Changing a minibinder against a Holdemania DUF4358 domain-containing protein

The target, a DUF4358 domain-containing protein from Holdemania, is represented by this sequence: MWRIGKIMKKWSVLIAAALMMTGCQSPAADNRSRSVAEVMNQLSQKADPEQTLVDVEADQIDAFYFFEQGEVLEQQLKMASDTRADQIAVFEVAHPDQARKVIESSLEAMQQQNANYFPEEAAKLKQACIMNKGAIFAVVVGEAADAVCSAGLE

The starting binder has 89 residues: MSLSKNDRSMAVLVRYLHGDPPDADDSVAAVRARIRDIEENGEDPRRVMRGIKLLLRVYQSGNEDLLRKIAREYGLDPDELERLLAAAQ

Structure prediction before any mutation:
């Protein structure tokens, strides 16, 4: 129903690239280490009970979180499929002392991307929950972030 | 208020995908109105909005091969998309 010129028509024709609708199938969850996948499952139940977040393809996660090569051993990211900044990320990192700064810088970049066009989403990103237990780091953005942070990782 | 490189890239991409003329207003309010129109009246608004978010993040990462792959999956001309985003800098 778009009244936008030929570009909108091209978008409609891209049905064959429906990968973007399903974004990321969660193949990592099928074969992953229990610790990253278990944490993601736990957080999803708490912070995304209506299952509105979709998996991000493994080769696309680096566009959102800027870990250097070799610094992340395992990772999963779920994000909203619309303009909401809501997300859950879980990382197993090589250097726990450095990982928080990488996560904070990545969230700040997302904040700045949203600042003028989606200011409410930028505010959510500023309130992100960053937690860790050893080398497992988790990020929650959304209404549940404060509650999840108070509970911590088990 | 001066717009960052990211803001200019968002504005240009949204205008392009919304189908507005190249000289259309790219104020923050105009870009937000186009995004709302896509969300409310688009045939597949979730896919379109995810695509915008993804294309911008991949462009900012500097991963040109991935950008071109995603552009083709969206039916966009990768050369035209790259020229459009580069000109927004």
């Amino acid at each position: 129903m778009w009244r936008i010129g030929k570009i909108m028509k091209k978008w409609s024709v891209l049905i064959a690239a429906a990968l973007m609708m399903t974004g990321c199938q969660s193949p990592a969850a099928d074969n992953r280490s229990r610790s990253v996948a278990e944490v993601m499952n736990q957080l999803s139940q708490k912070a995304d009970p209506e299952q509105t977040l979709v998996d991000v393809e493994a080769d696309q996660i680096d566009a959102f979180y800027f870990f250097e090569q070799g610094e992340v051993l395992e990772q999963q990211l779920k994000m909203a499929s619309d303009t909401r900044a809501d997300q859950i990320a879980v990382f197993e990192v090589a250097h726990p002392d450095q990982a928080r700064k990488v996560i904070e810088s990545s969230l700040e970049a997302m904040q700045q991307q949203n600042a003028n066009y989606f200011p409410e989403e930028a505010a959510k990103l500023k309130q992100a929950c960053i937690m860790n237990k050893g080398a497992i780091f988790a990020v929650v953005v959304g209404e549940a972030a404060d509650a999840v942070c108070s509970a911590g990782l088990e | 208020m001066s717009l960052s490189k990211n803001d200019r890239s968002m504005a240009v991409l949204v205008r392009y995908l919304h189908g507005d003329p190249p000289d259309a207003d790219d104020s923050v309010a105009a870009v937000r109105a186009r995004i709302r129109d896509i969300e409310e009246n688009g045939e597949d608004p979730r896919r379109v909005m995810r695509g915008i978010k993804l294309l911008l993040r991949v462009y900012q990462s500097g991963n040109e091969d991935l950008l071109r792959k995603i552009a083709r999956e969206y039916g966009l001309d990768p050369d035209e998309l790259e020229r459009l985003l580069a000109a927004a800098q």

At one end of the site, target Tyr117 and Phe118 meet binder helices 1 and 2. Binder helix 3 lies against the target's Ala80 to Arg84 loop and a helical patch containing Gln60, Ala63 and Phe64, while helix 4 reaches target Asp59. All structures and outcomes here are computed predictions, not laboratory measurements. Each mutant is made from, and compared with, the best design so far, called the parent sequence. Changes always refer to the binder.

The first mutant carries p.Arg50Pro, and the modelled interface deteriorates. Binder Arg50, in helix 3, only grazes target Val54 to Val56, Gln60 and Ser81. With proline the binder cannot be placed reliably, plausibly because proline lacks the backbone amide hydrogen that helps hold a helix together.

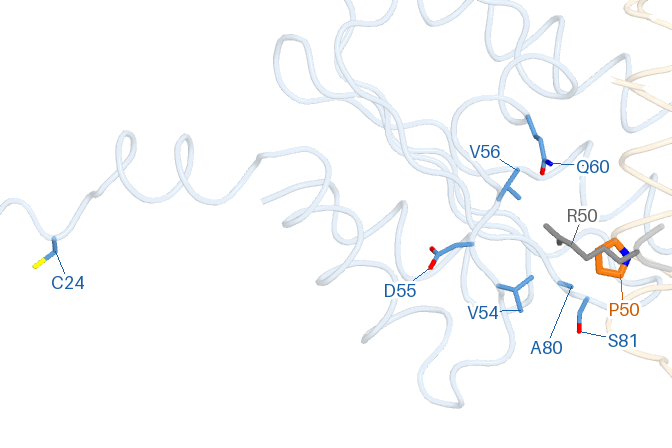
The change p.Arg50Pro near target Val54, Gln60 and Ser81, with the old side chain gray, the new one orange and target residues blue. Here and below, any dashes link polar atoms that lie close in one sampled model; the text goes by what most predictions agree on, which may be fewer bonds.

With p.Leu56Phe, the modelled interface also deteriorates. Binder Leu56, further along helix 3, brushes target Gln113. The larger, rigid ring may not fit here, but the mutant yields no trustworthy arrangement to inspect. The starting design remains the parent sequence.

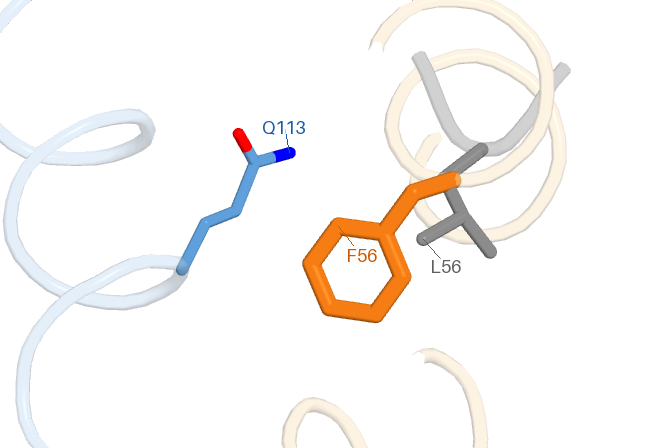
The change p.Leu56Phe beside target Gln113.

Combining p.Arg32Gln, p.Gly42Ser and p.Arg50Tyr improves the modelled interface. In binder helix 2, residue 32 trades packing against target Tyr117 for a hydrogen bond to its backbone, while loop residue 42 has no lasting contact either way. Binder Tyr50 rests against target Val56 and Ser81, hydrogen bonds to Gln60 and forms a backbone-to-backbone bond with Ser81, although binder Met49 leaves target Thr83. No single change can take the credit, and all three are carried forward.

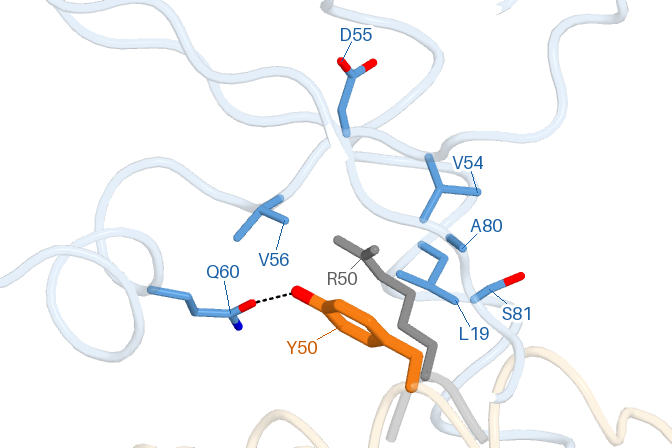
The change p.Arg50Tyr among target Val56, Gln60 and Ser81.

The mutant p.Val28Ile leaves the modelled interface about the same. Isoleucine's extra carbon extends this helix 2 contact from target Tyr117 to Asn116 as well, without evident benefit, so the parent sequence keeps valine.

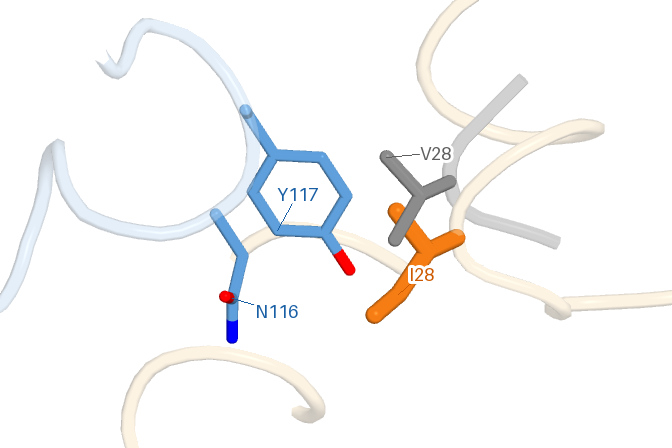
The change p.Val28Ile beside target Asn116 and Tyr117.

When p.Val58Ile and p.Leu66Ile are made together, the modelled interface deteriorates. Before and after, binder residue 58 in helix 3 skims target Ala63, and residue 66 in helix 4 skims target Asp59. Binder Met49 even regains target Thr83, so the contacts do not explain the result. Both changes are dropped.

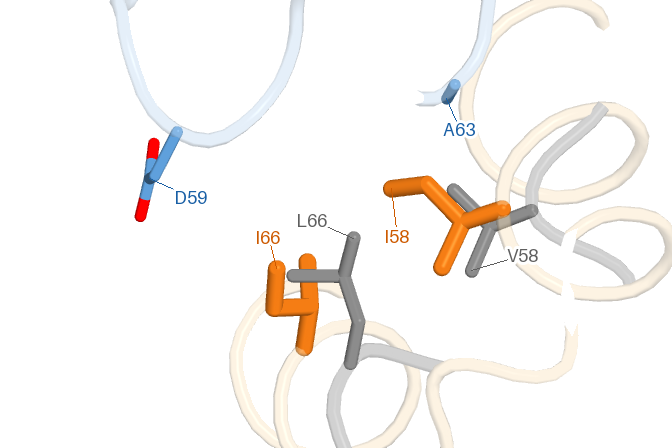
The changes p.Leu66Ile and p.Val58Ile with target Asp59 and Ala63.

Pairing p.Val28Ile with p.Gln60Leu improves the modelled interface, and both enter the parent sequence. Binder Ile28 again meets target Asn116 and Tyr117, while binder residue 60, in helix 3, still only grazes target Gln113. Elsewhere, binder Gln32 bonds to the target Asn116 backbone and binder Met49 recovers target Thr83, but binder Tyr50 loses its bond to target Gln60. Since p.Val28Ile alone is neutral, the leucine probably matters, by itself or in combination.

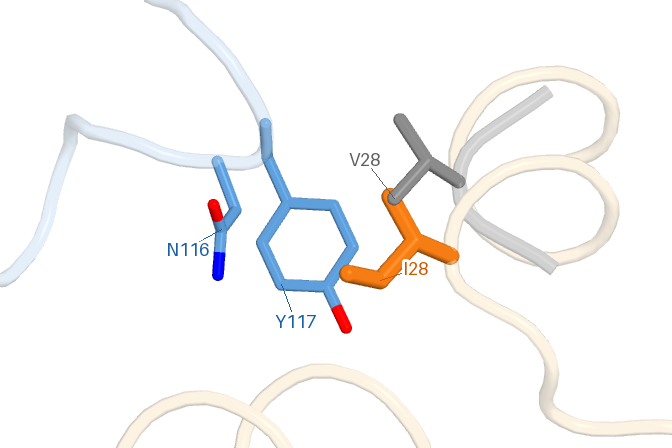
The change p.Val28Ile in the double mutant, with target Asn116 and Tyr117.

The next mutant joins p.Ile38Glu to p.Gly51Ile, and the modelled interface deteriorates sharply. Neither original residue, in helices 2 and 3 respectively, holds a steady target contact, and the mutant's placement is uncertain. Replacing a hydrophobic residue with a charged one, or adding bulk at a glycine, could disturb the binder's own fold. Neither change is kept.

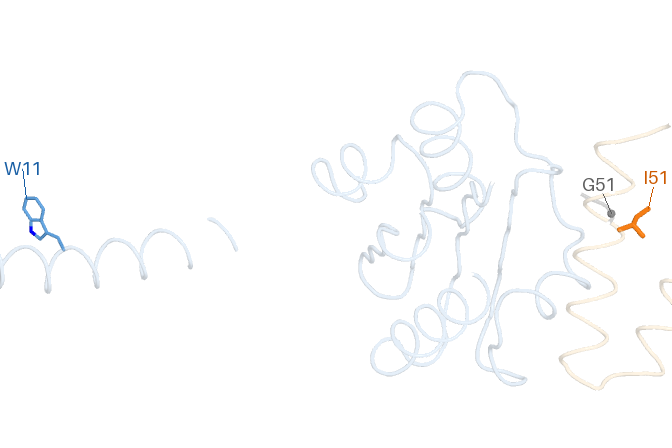
The change p.Gly51Ile with target Trp11.

After p.Leu60Ile, the modelled interface is essentially unchanged. The faint contact with target Gln113 disappears, as do binder Asn6's hydrogen bond to that residue's backbone and binder Ile70's packing against target Gln60. These contacts seem dispensable here. Leucine stays.

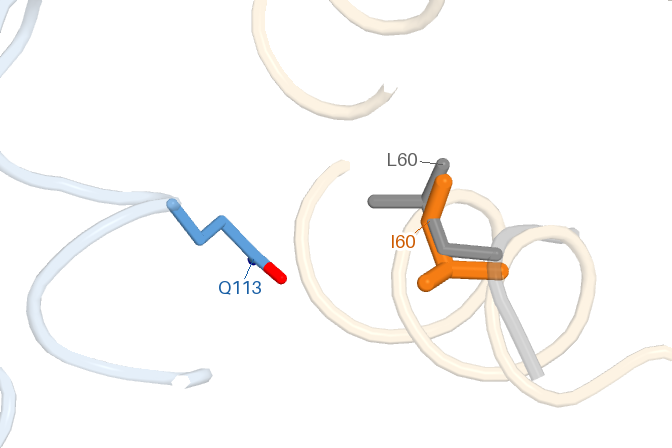
The change p.Leu60Ile near target Gln113.

With p.Leu17Phe, the modelled interface improves, giving a new parent sequence. Binder Leu17, in helix 1, lightly touches target Ile7 and Met8, whereas phenylalanine has no persistent target contact. The binder shifts on the target, so the benefit may be indirect, perhaps arising from how its helices pack.

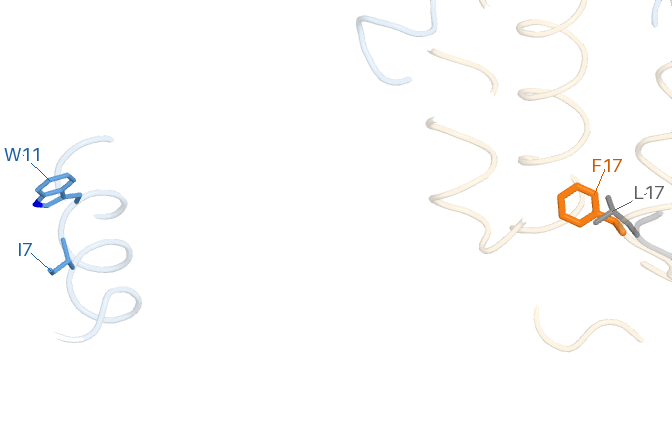
The change p.Leu17Phe with target Ile7 and Trp11.

The reversal p.Tyr50Arg makes little difference to the modelled interface. Binder Tyr50 now lies against target Val54, Met79 and Ser81. Arginine retains Val54 and Ser81 and hydrogen bonds to the target Asp55 backbone, while binder Arg46 loses its bond to Ser81. Either long side chain apparently serves in this background, and tyrosine is retained.

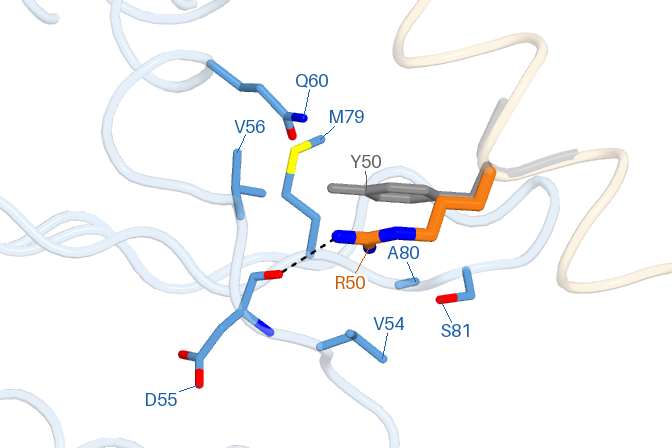
The change p.Tyr50Arg among target Val54, Asp55, Met79 and Ser81.

Together, p.Tyr50Gly and p.Leu56Ile make the modelled interface deteriorate. Glycine gives up the tyrosine's packing and merely brushes target Ser81 and Asp82, while isoleucine loses the leucine's packing against target Gln113. The binder shifts, bringing its Val48 onto target Trp11, and its Arg46 and Lys53 lose hydrogen bonds to target Ser81 and the Ala80 backbone, respectively. Either change could be responsible, and both are discarded.

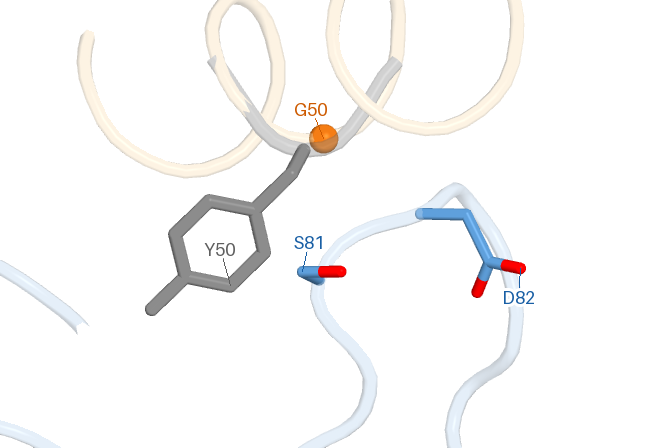
The change p.Tyr50Gly near target Ser81 and Asp82, with the old binder overlaid on the new pose.

For p.Arg46Ile, the modelled interface deteriorates greatly. Binder Arg46, in helix 3, hydrogen bonds to target Ser81 and makes both packing contact and a salt bridge with Asp82, despite the like charge of target Arg84 nearby. Isoleucine only rests against Ser81. A new backbone bond between binder Tyr50 and target Ser81 apparently cannot replace the lost polar contacts, and arginine stays.

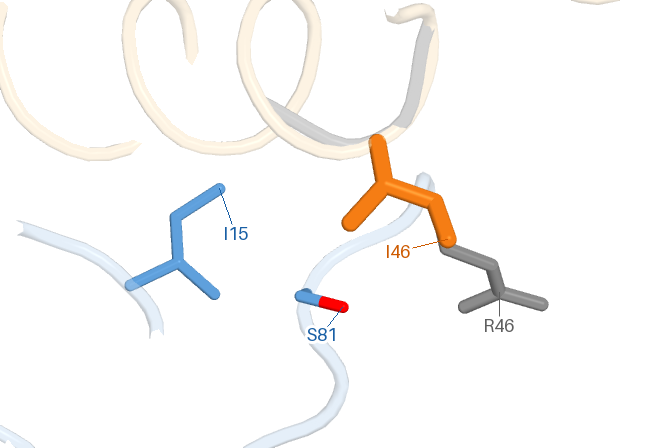
The change p.Arg46Ile with target Ile15 and Ser81, the old binder overlaid on the new pose.

In the mutant carrying p.Arg46Met and p.Leu54Thr, the modelled interface deteriorates. Methionine likewise offers only packing against target Ser81, and the binder's Tyr50 backbone bond reappears. In helix 3, the smaller, polar Thr54 scarcely reaches target Gln60, Phe64 and Met79, whereas leucine sits against the first two. Binder Met49 also loses target Thr83. The result fits a preference for arginine at 46, but the two effects cannot be separated. Neither change is kept.

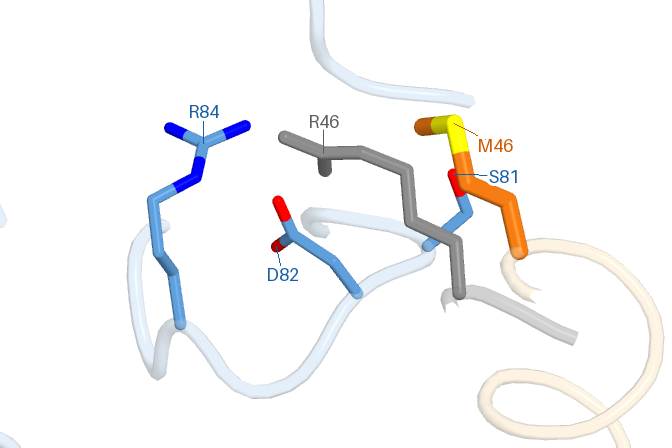
The change p.Arg46Met beside target Ser81, Asp82 and Arg84.

With p.Ala11Lys, the modelled interface deteriorates severely. Neither side chain at this helix 1 position steadily touches the target, yet the binder moves. Its Asn6, Asp7 and Met10 lose contacts with target Gln113, Asn116 and Tyr117, respectively. Instead, binder Tyr16 meets target Tyr117 and Phe118, and the binder's Phe17 backbone bonds to Gln113. A long, charged residue may not fit where alanine sits, and the parent sequence stands.

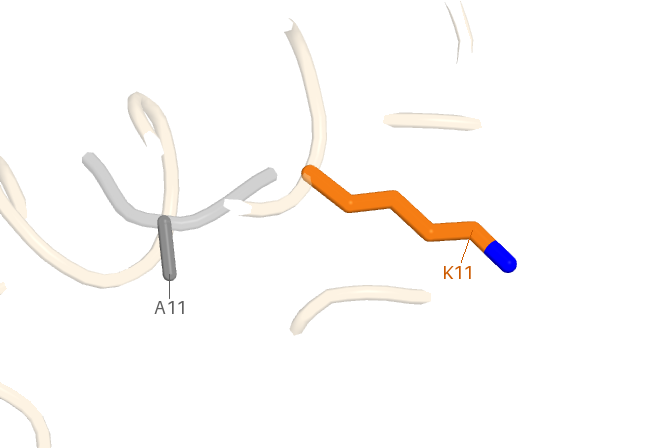
The change p.Ala11Lys, with the old binder overlaid on the new pose.

The neighbouring change p.Met10Phe improves the modelled interface and is carried forward. Methionine contacts target Tyr117, while phenylalanine reaches both Tyr117 and Phe118. Its broad, nonpolar ring probably complements this aromatic pair better than a thin, flexible chain does.

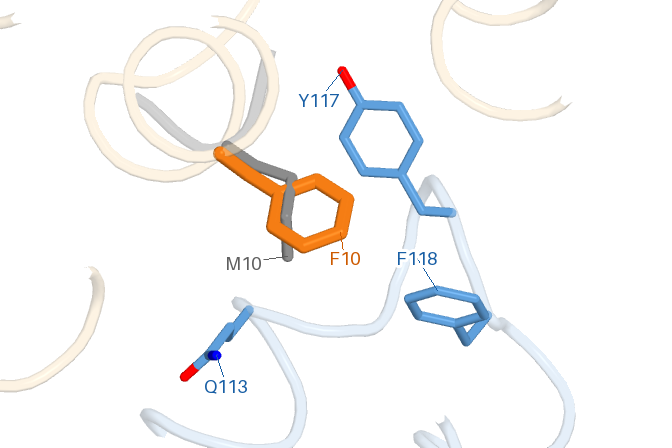
The change p.Met10Phe with target Gln113, Tyr117 and Phe118.

At the same position, p.Phe10Lys makes the modelled interface deteriorate sharply. Lysine keeps target Tyr117 but loses Phe118. Binder Lys53 and Ser61 also leave target Met79 and Ala63, although binder Tyr50 gains its backbone bond to target Ser81. Methionine lacks the Phe118 contact too, so placing a charge in this nonpolar patch may be an additional cost. Phenylalanine stays.

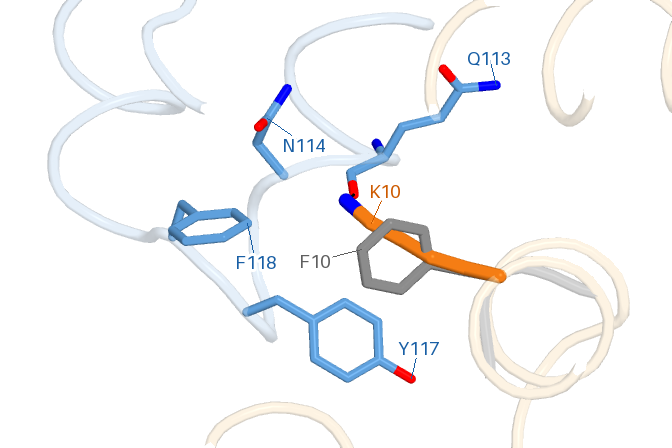
The change p.Phe10Lys near target Tyr117 and Phe118, with the old binder overlaid on the new pose.

The best design overall carries p.Met10Phe, p.Leu17Phe, p.Val28Ile, p.Arg32Gln, p.Gly42Ser, p.Arg50Tyr and p.Gln60Leu. Its modelled interface is confidently predicted and greatly improved over the start.

Its sequence is: MSLSKNDRSFAVLVRYFHGDPPDADDSIAAVQARIRDIEENSEDPRRVMYGIKLLLRVYLSGNEDLLRKIAREYGLDPDELERLLAAAQ

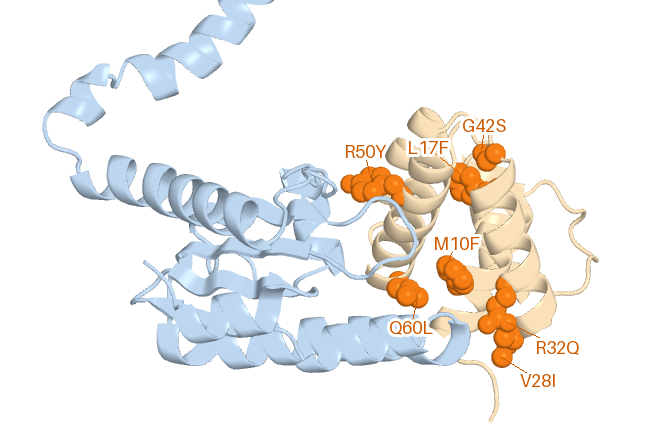
The whole final complex, with the target pale blue, the binder pale orange and side chains that differ from the start as orange spheres.

The predictions favor a binder that surrounds target Tyr117 and Phe118 with nonpolar side chains: an aromatic ring at position 10, supported by aliphatic residues at 28, 31 and 35. Polar contacts accompany this packing, though their positions are never varied. Binder Asp7 and Glu39 hydrogen bond to target Asn116 and Thr83, binder Lys53 and Arg57 to the target's loop and Ala63 backbones, and binder Lys69 pairs with target Asp59.

Along binder helix 3, the predictions favor arginine at 46, although in the final model it only rests against target Ser81, and a long side chain such as tyrosine or arginine at 50. Leucine suits 56 and probably 54, and leucine or isoleucine suits 60. Phenylalanine at 17 is favored without a steady target contact. The changes to avoid are proline at 50, phenylalanine at 56, nonpolar replacements at 46 and lysine at 10 or 11. The paired changes at 38 and 51, 50 and 56, and 58 and 66 are also disfavored, so even positions with little target contact deserve care.